The nanobody in this run covered a patch of a DUF190 domain-containing protein from Luteibacter where helices meet strands and a short stretch of loop. Aromatic and aliphatic side chains made up much of that surface, alongside two glutamates and an arginine.

Target sequence: MLIVSYKPFPGKRQALLDLLANHHRTARAQGRLGTERPWLGEGVNGEVVFVVGIDAVESLEAIWEDELLQDIEAAIAGVARMVPLRSVVEADAAFVDLAALPVRGV

Starting nanobody: QVQLQESGGGLVQAGGSLRLSCTTSGLGVSFNIKSWFRQAPGEEREFVGAINWVEDITDYADSVKGRFTISRDNAKNTFYLQMNSLKTEDTAVYYCAAGRSLGGKLRVKPKYWGQGTQVTVSS

Predicted structure:
């Protein structure tokens, strides 16, 4: 299981969501991901938390080295930055409750 | 096209200071490690320091601790090496580099390298 937290730049939240969904669909179509559906949540301060099943470290390394996925990651870097999960205020509790968002096309 | 470009190298007297810059483009969001290496003539490239871009934590080679500081400007896609109390032994070509780490390790093999900038410390 991989948890990644993002802070979208002003006005770029929907662009981030679309790119995350595209990245996931592409990696799944390449056979690099398991069958688990990803989770997408939003923090009160506008953070986007993405939860995805990764079966092995080798799958993550293959995703990182894929040229098409790298292009999508470069696009994500243009609309958001990664932040530590601990910076998301909801993650500071035993019960983490984030507003659920649809992962389009997944 | 990923590109890393160093600038700010030059000639400086021992005891002086110099700031190097590394401007990046085309890097994916998962490149969380930014680092500096150096290579003196006839020597292997050696680690100088690194920053985890997400966790905002740093690590330095023992030979530069307390004298060198890595910092960043996210808005400019640029990170810096501030070099203080320079010694003639710091004379080298300095390279910036980018890599990824899952487990918070800062000394990782970089994926991409800059072209290098010469730093010469005269006595």

The structures and all effects on binding described here are a computer model's predictions, plausible perhaps, but never measured. Residues are numbered sequentially along each chain, not by an antibody scheme.

At the start, the binder's CDR1 loop set V29 against target Y6, I76, A77 and M82, and S30 against target W64 and E73. CDR2 reached target M82, V83, P84 and R86, while CDR3 covered target L60, W64, E65 and Q70. A script chose the substitutions, making each mutant from the running best.

## Mutant 1: positions 28 and 100

G28->S + R100->S was predicted to destabilize the complex greatly, and no reliable pose emerged. In CDR1, G28 had only grazed target E73, A74 and A77. In CDR3, R100 had lain against target W64, hydrogen-bonded to its backbone and formed a salt bridge with target E65. A short, neutral serine probably could not replace that, though either substitution may have done the damage.

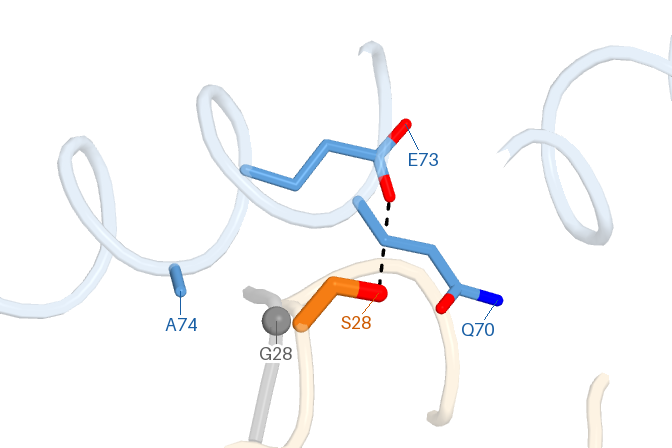
G28->S near target Q70, E73 and A74, with the old side chain in gray, the new one in orange and target residues in blue. Only one of the repeated predictions is pictured each time, with dashes for its possible hydrogen bonds; a bond that most other predictions lack is treated as absent in the text.

## Mutant 2: position 29

V29->A came out far behind the starting design in the prediction. Alanine kept the backbone hydrogen bond to target E73 and the contact with A77, but no longer reached target Y6, I76 or M82. Since this was the only substitution, valine's branched side chain appeared important for filling that hydrophobic spot.

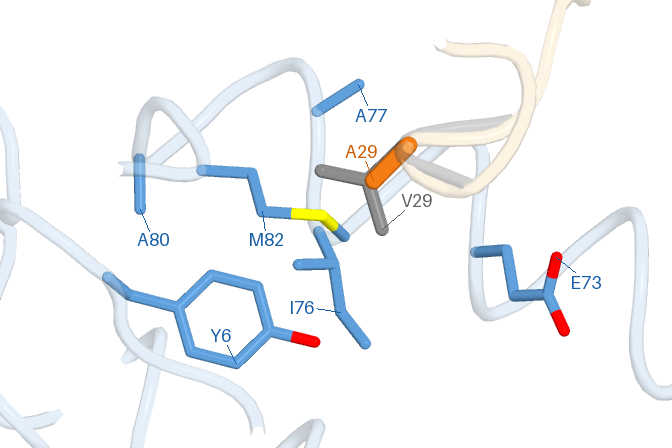
V29->A among target Y6, E73, I76, A77, A80 and M82.

## Mutant 3: positions 27, 28 and 112

The prediction put L27->I + G28->I + Y112->N far behind. I27 settled against target Q70, E73 and A74, I28 found no lasting partner, and CDR3 lost the hydrogen bond from Y112 to target Q70. Binder R100 gained a salt bridge to target E73, but binder V29 lost its backbone bond to that residue and its packing on target Y6 and I76, suggesting that CDR1 had shifted out of place.

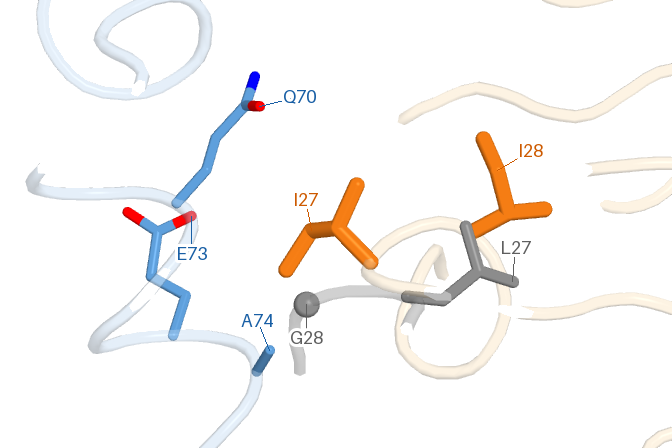
L27->I + G28->I beside target Q70, E73 and A74.

## Mutant 4: positions 28 and 100

G28->Q + R100->E was predicted to destabilize the complex severely, leaving the binder's placement uncertain. Glutamate put a negative charge where arginine had paired with target E65, so repulsion was a plausible cause. The added bulk at binder position 28 may also have contributed.

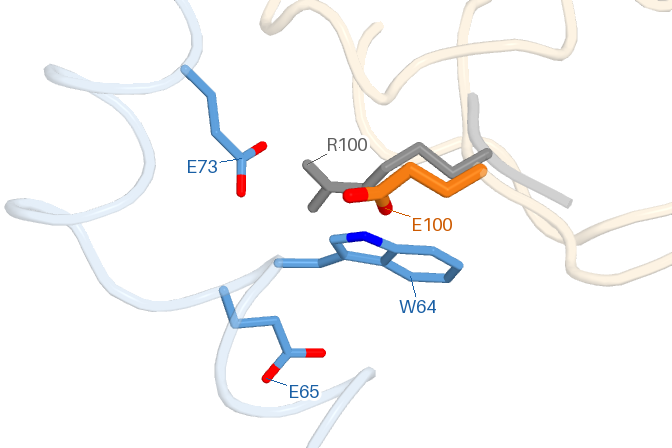
R100->E with target W64, E65 and E73.

## Mutant 5: positions 54, 102 and 111

V54->I + L102->V + K111->D came out behind in the prediction. In CDR2, I54 touched target M82, V83 and P84 just as valine had. In CDR3, V102 kept target W64 but lost L60. Target E65 lost its salt bridges to both K111 and R100 of the binder, making the charge reversal the likeliest culprit, although it was not tested alone.

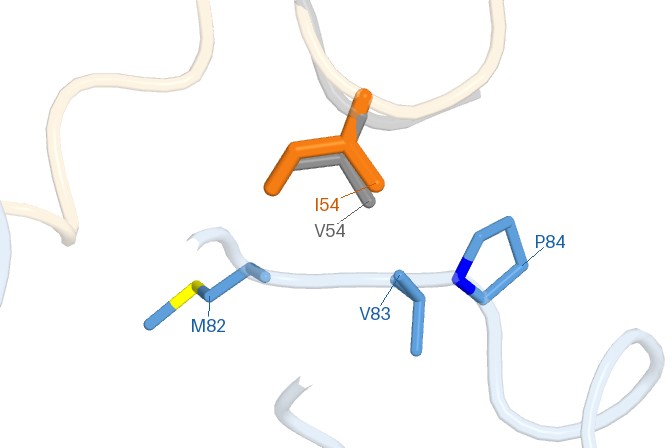
V54->I beside target M82, V83 and P84.

## Mutant 6: positions 26 and 101

With G26->V + S101->G, the design fell far behind in the prediction and had no dependable pose. Binder G26 had only brushed target A74, and binder S101 target W64, so lost contacts did not explain the result. Removing one glycine and adding another may have changed the loops' shapes.

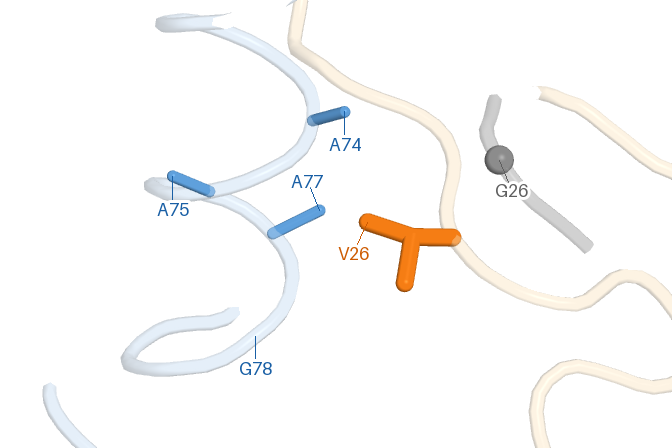
G26->V near target A74, A75, A77 and G78.

## Mutant 7: position 30

S30->F was predicted to stabilize the complex and became the running best. Serine had touched target W64 and hydrogen-bonded to target E73. Phenylalanine gave up that bond but lay against target W64, E73 and M82. Covering more nonpolar surface with a ring was apparently worth more than the small polar contact.

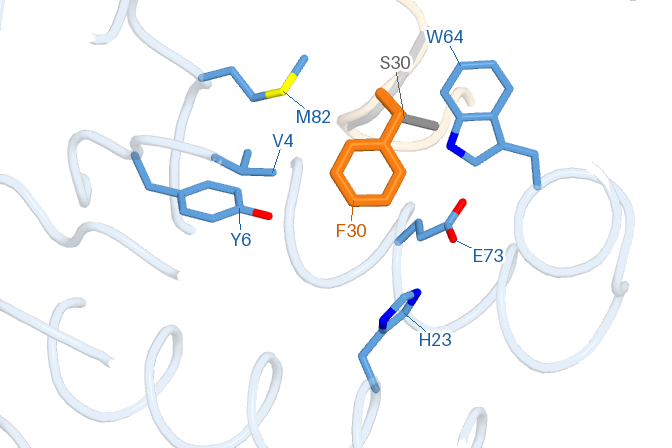
S30->F among target V4, Y6, H23, W64, E73 and M82.

## Mutant 8: positions 28 and 55

G28->R + E55->D came out far behind the new running best in the prediction, without a trustworthy pose. In CDR2, E55 had rested on target P84 and paired with target R86. Aspartate kept the charge with less reach, while arginine may have crowded CDR1 against the target helix.

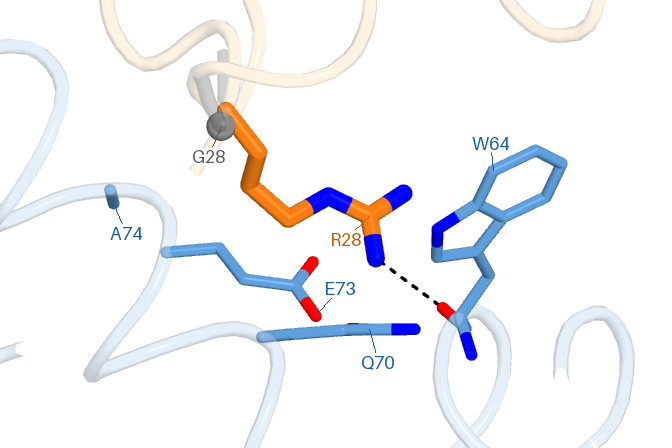
G28->R near target W64, Q70, E73 and A74.

## Mutant 9: positions 26 to 28

A large destabilization was predicted for G26->A + L27->F + G28->I, and the binder could not be placed reliably. The original residues had only skimmed the target around A74. Enlarging all three may have distorted the stretch of CDR1 leading into V29.

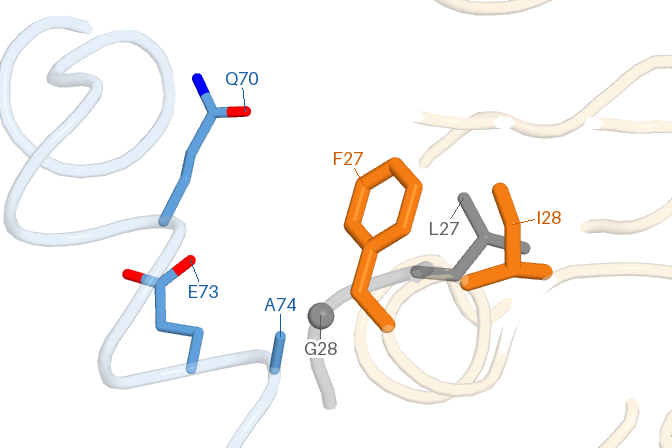
L27->F + G28->I laid onto the earlier design's pose, beside target Q70, E73 and A74.

## Mutant 10: positions 28 and 54

G28->R + V54->E landed far behind in the prediction, with no clear binding pose. Besides adding a long side chain to CDR1, it placed a charge where valine had met target M82, V83 and P84. That nonpolar patch would probably suit glutamate poorly, but the two effects could not be separated.

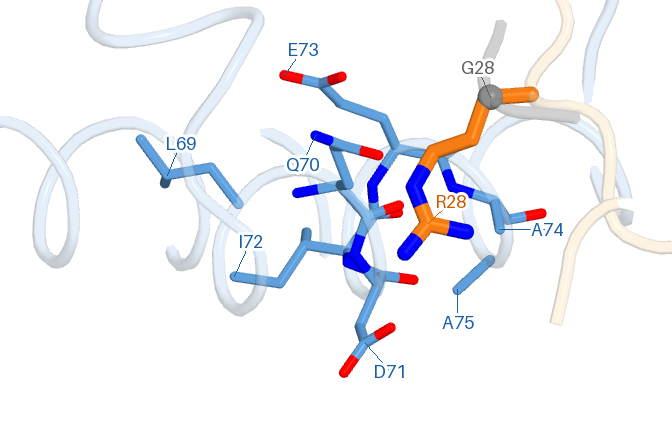
G28->R laid onto the earlier design's pose, along target residues L69 to A75.

## Mutant 11: positions 55 and 100

E55->W + R100->M was predicted to destabilize the complex. W55 still touched target P84 and M100 still touched target W64, but the salt bridges to target R86 and E65 were gone, as was the hydrogen bond to the W64 backbone. Hydrophobic contact alone seemed a poor replacement for these polar pairings.

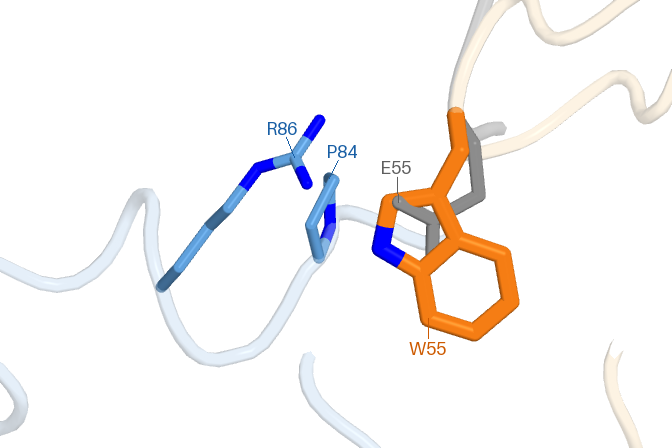
E55->W with target P84 and R86.

## Mutant 12: positions 53 and 104

W53->V + G104->K came out ahead in the prediction, and both substitutions joined F30 in the running best. The contacts did not explain the gain. Position 53 in CDR2 had no persistent contact before or after, and K104 in CDR3 added only a positive charge near target R86, which would normally be unfavorable.

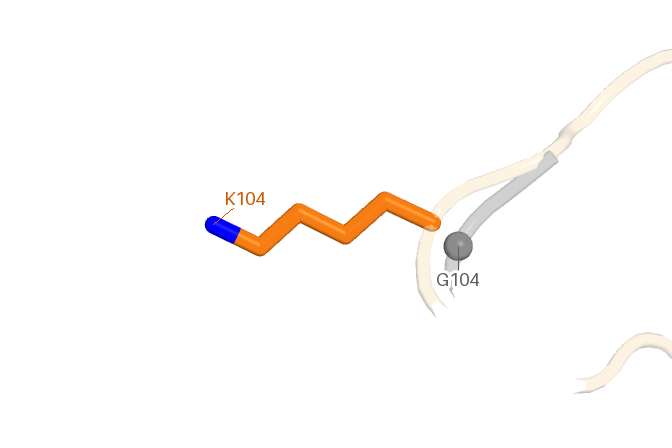
G104->K, with no target residue close enough to be drawn.

## Mutant 13: positions 28, 102 and 106

G28->P + L102->V + L106->V was predicted to stabilize the complex, and all three were carried forward. Proline nestled against target Q70 and E73, where glycine had made little contact, and its ring may have steadied CDR1. V102 kept target W64 while giving up L60, and binder position 106 stayed out of steady contact. Proline offered an appealing explanation, but the credit belonged to the set.

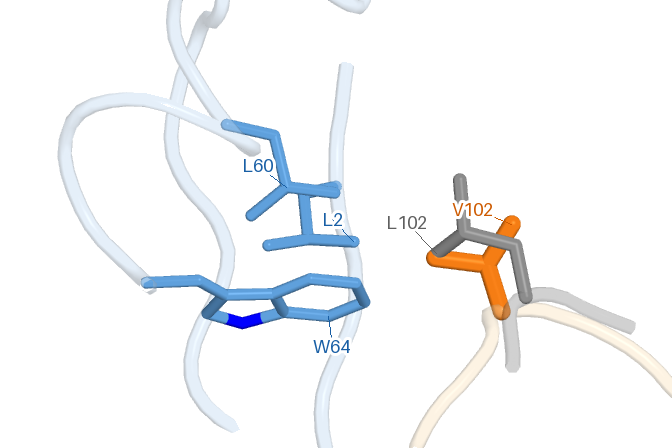
L102->V near target L2, L60 and W64.

## Mutant 14: positions 32 and 102

The prediction placed N32->M + V102->P behind the running best. In CDR1, M32 made fuller contact with target M82 than asparagine had, and F30 gained target V4, while P102 in CDR3 still met target W64. These contacts did not account for the setback; proline may have strained the CDR3 backbone.

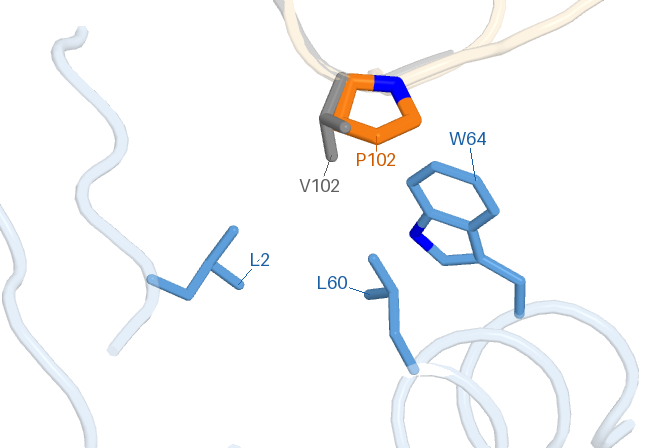
V102->P near target L2, L60 and W64.

## Mutant 15: positions 30 and 102

F30->S + V102->L, which restored two starting residues, came out behind in the prediction. Leucine regained target L60. Serine recovered its hydrogen bond to target E73 but lost the ring's packing on target E73 and M82. This agreed with mutant 7, where phenylalanine had been favored on its own.

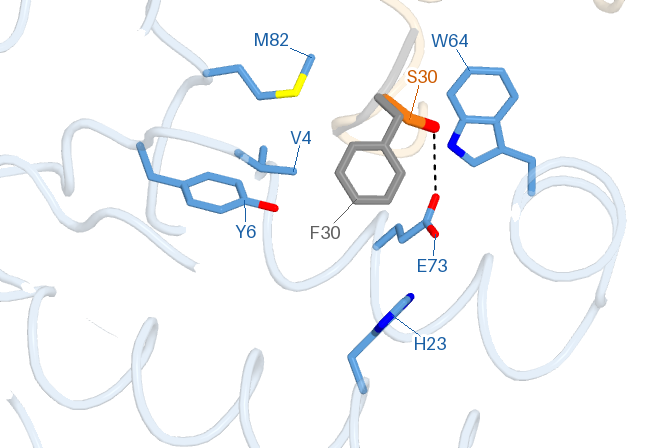
F30->S among target V4, Y6, H23, W64, E73 and M82.

## Mutant 16: positions 28 and 30

P28->R + F30->I was predicted to destabilize the complex sharply, and no convincing pose remained. It removed both the proline against target Q70 and E73 and the aromatic ring spanning target W64 and M82. A long arginine and a branched isoleucine presumably could not reproduce that fit.

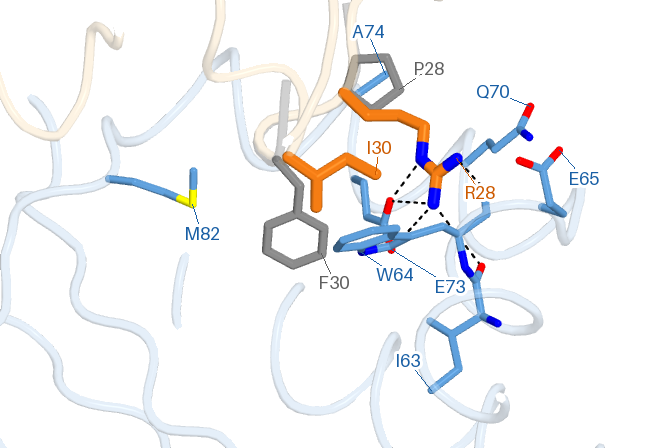
P28->R + F30->I with target residues including W64, Q70, E73 and M82.

## Mutant 17: positions 55 and 101

E55->M + S101->T came out far behind in the prediction. Methionine stayed on target P84 but lost the salt bridge to R86, while threonine, like serine, hardly met target W64. Elsewhere, binder P28, V29 and F30 gained target A74, M82 and V4 respectively, F30 lost target E73, and binder K104 no longer sat near target R86. The missing salt bridge was a plausible cause, though not an isolated one.

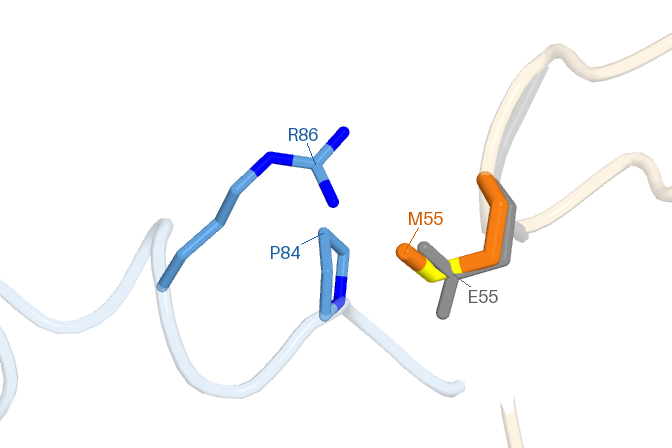
E55->M with target P84 and R86.

## What this target wants from a binder

The overall best was mutant 13, which carried G28->P + S30->F + W53->V + L102->V + G104->K + L106->V. It came out far ahead of the starting design in the prediction, with a confidently modelled interface.

Final nanobody: QVQLQESGGGLVQAGGSLRLSCTTSGLPVFFNIKSWFRQAPGEEREFVGAINVVEDITDYADSVKGRFTISRDNAKNTFYLQMNSLKTEDTAVYYCAAGRSVGKKVRVKPKYWGQGTQVTVSS

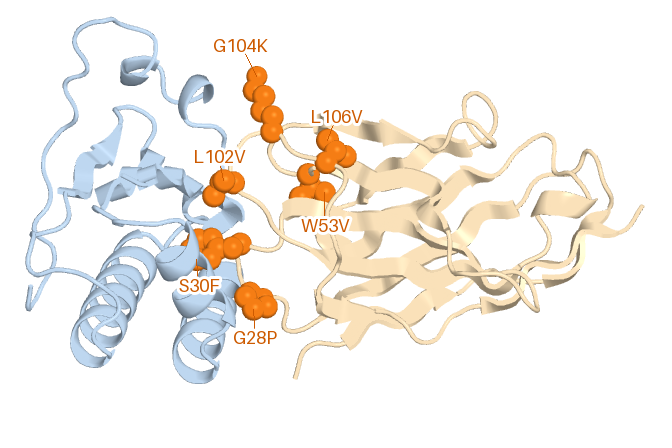
The whole final complex, with the target in pale blue, the binder in pale orange and side chains that differ from the start as orange spheres.

The predictions favored a closely fitting, hydrophobic CDR1. The clearest evidence came from single substitutions: valine at binder position 29, against target Y6, I76 and A77, and phenylalanine at 30, across target W64 and M82. Proline at 28 suited the best design, whereas every mutant with serine, isoleucine, glutamine or arginine there fell far behind, always alongside other changes.

Around that center, the favored designs kept complementary polar groups: binder R100 and K111 for target E65, binder E55 for target R86, and binder Y112 for target Q70. They also kept aliphatic side chains at binder position 54, over target M82 to P84, and at 102, beside target W64. Binder V53, K104 and V106 arrived in improved mutants without a contact that explained their value.

The predictions argued against shrinking binder V29, removing or reversing the salt-bridging charges, and loading binder positions 26 to 28 with bulky side chains. Extra packing was no guarantee of a better prediction, especially when an existing polar pairing was lost along the way.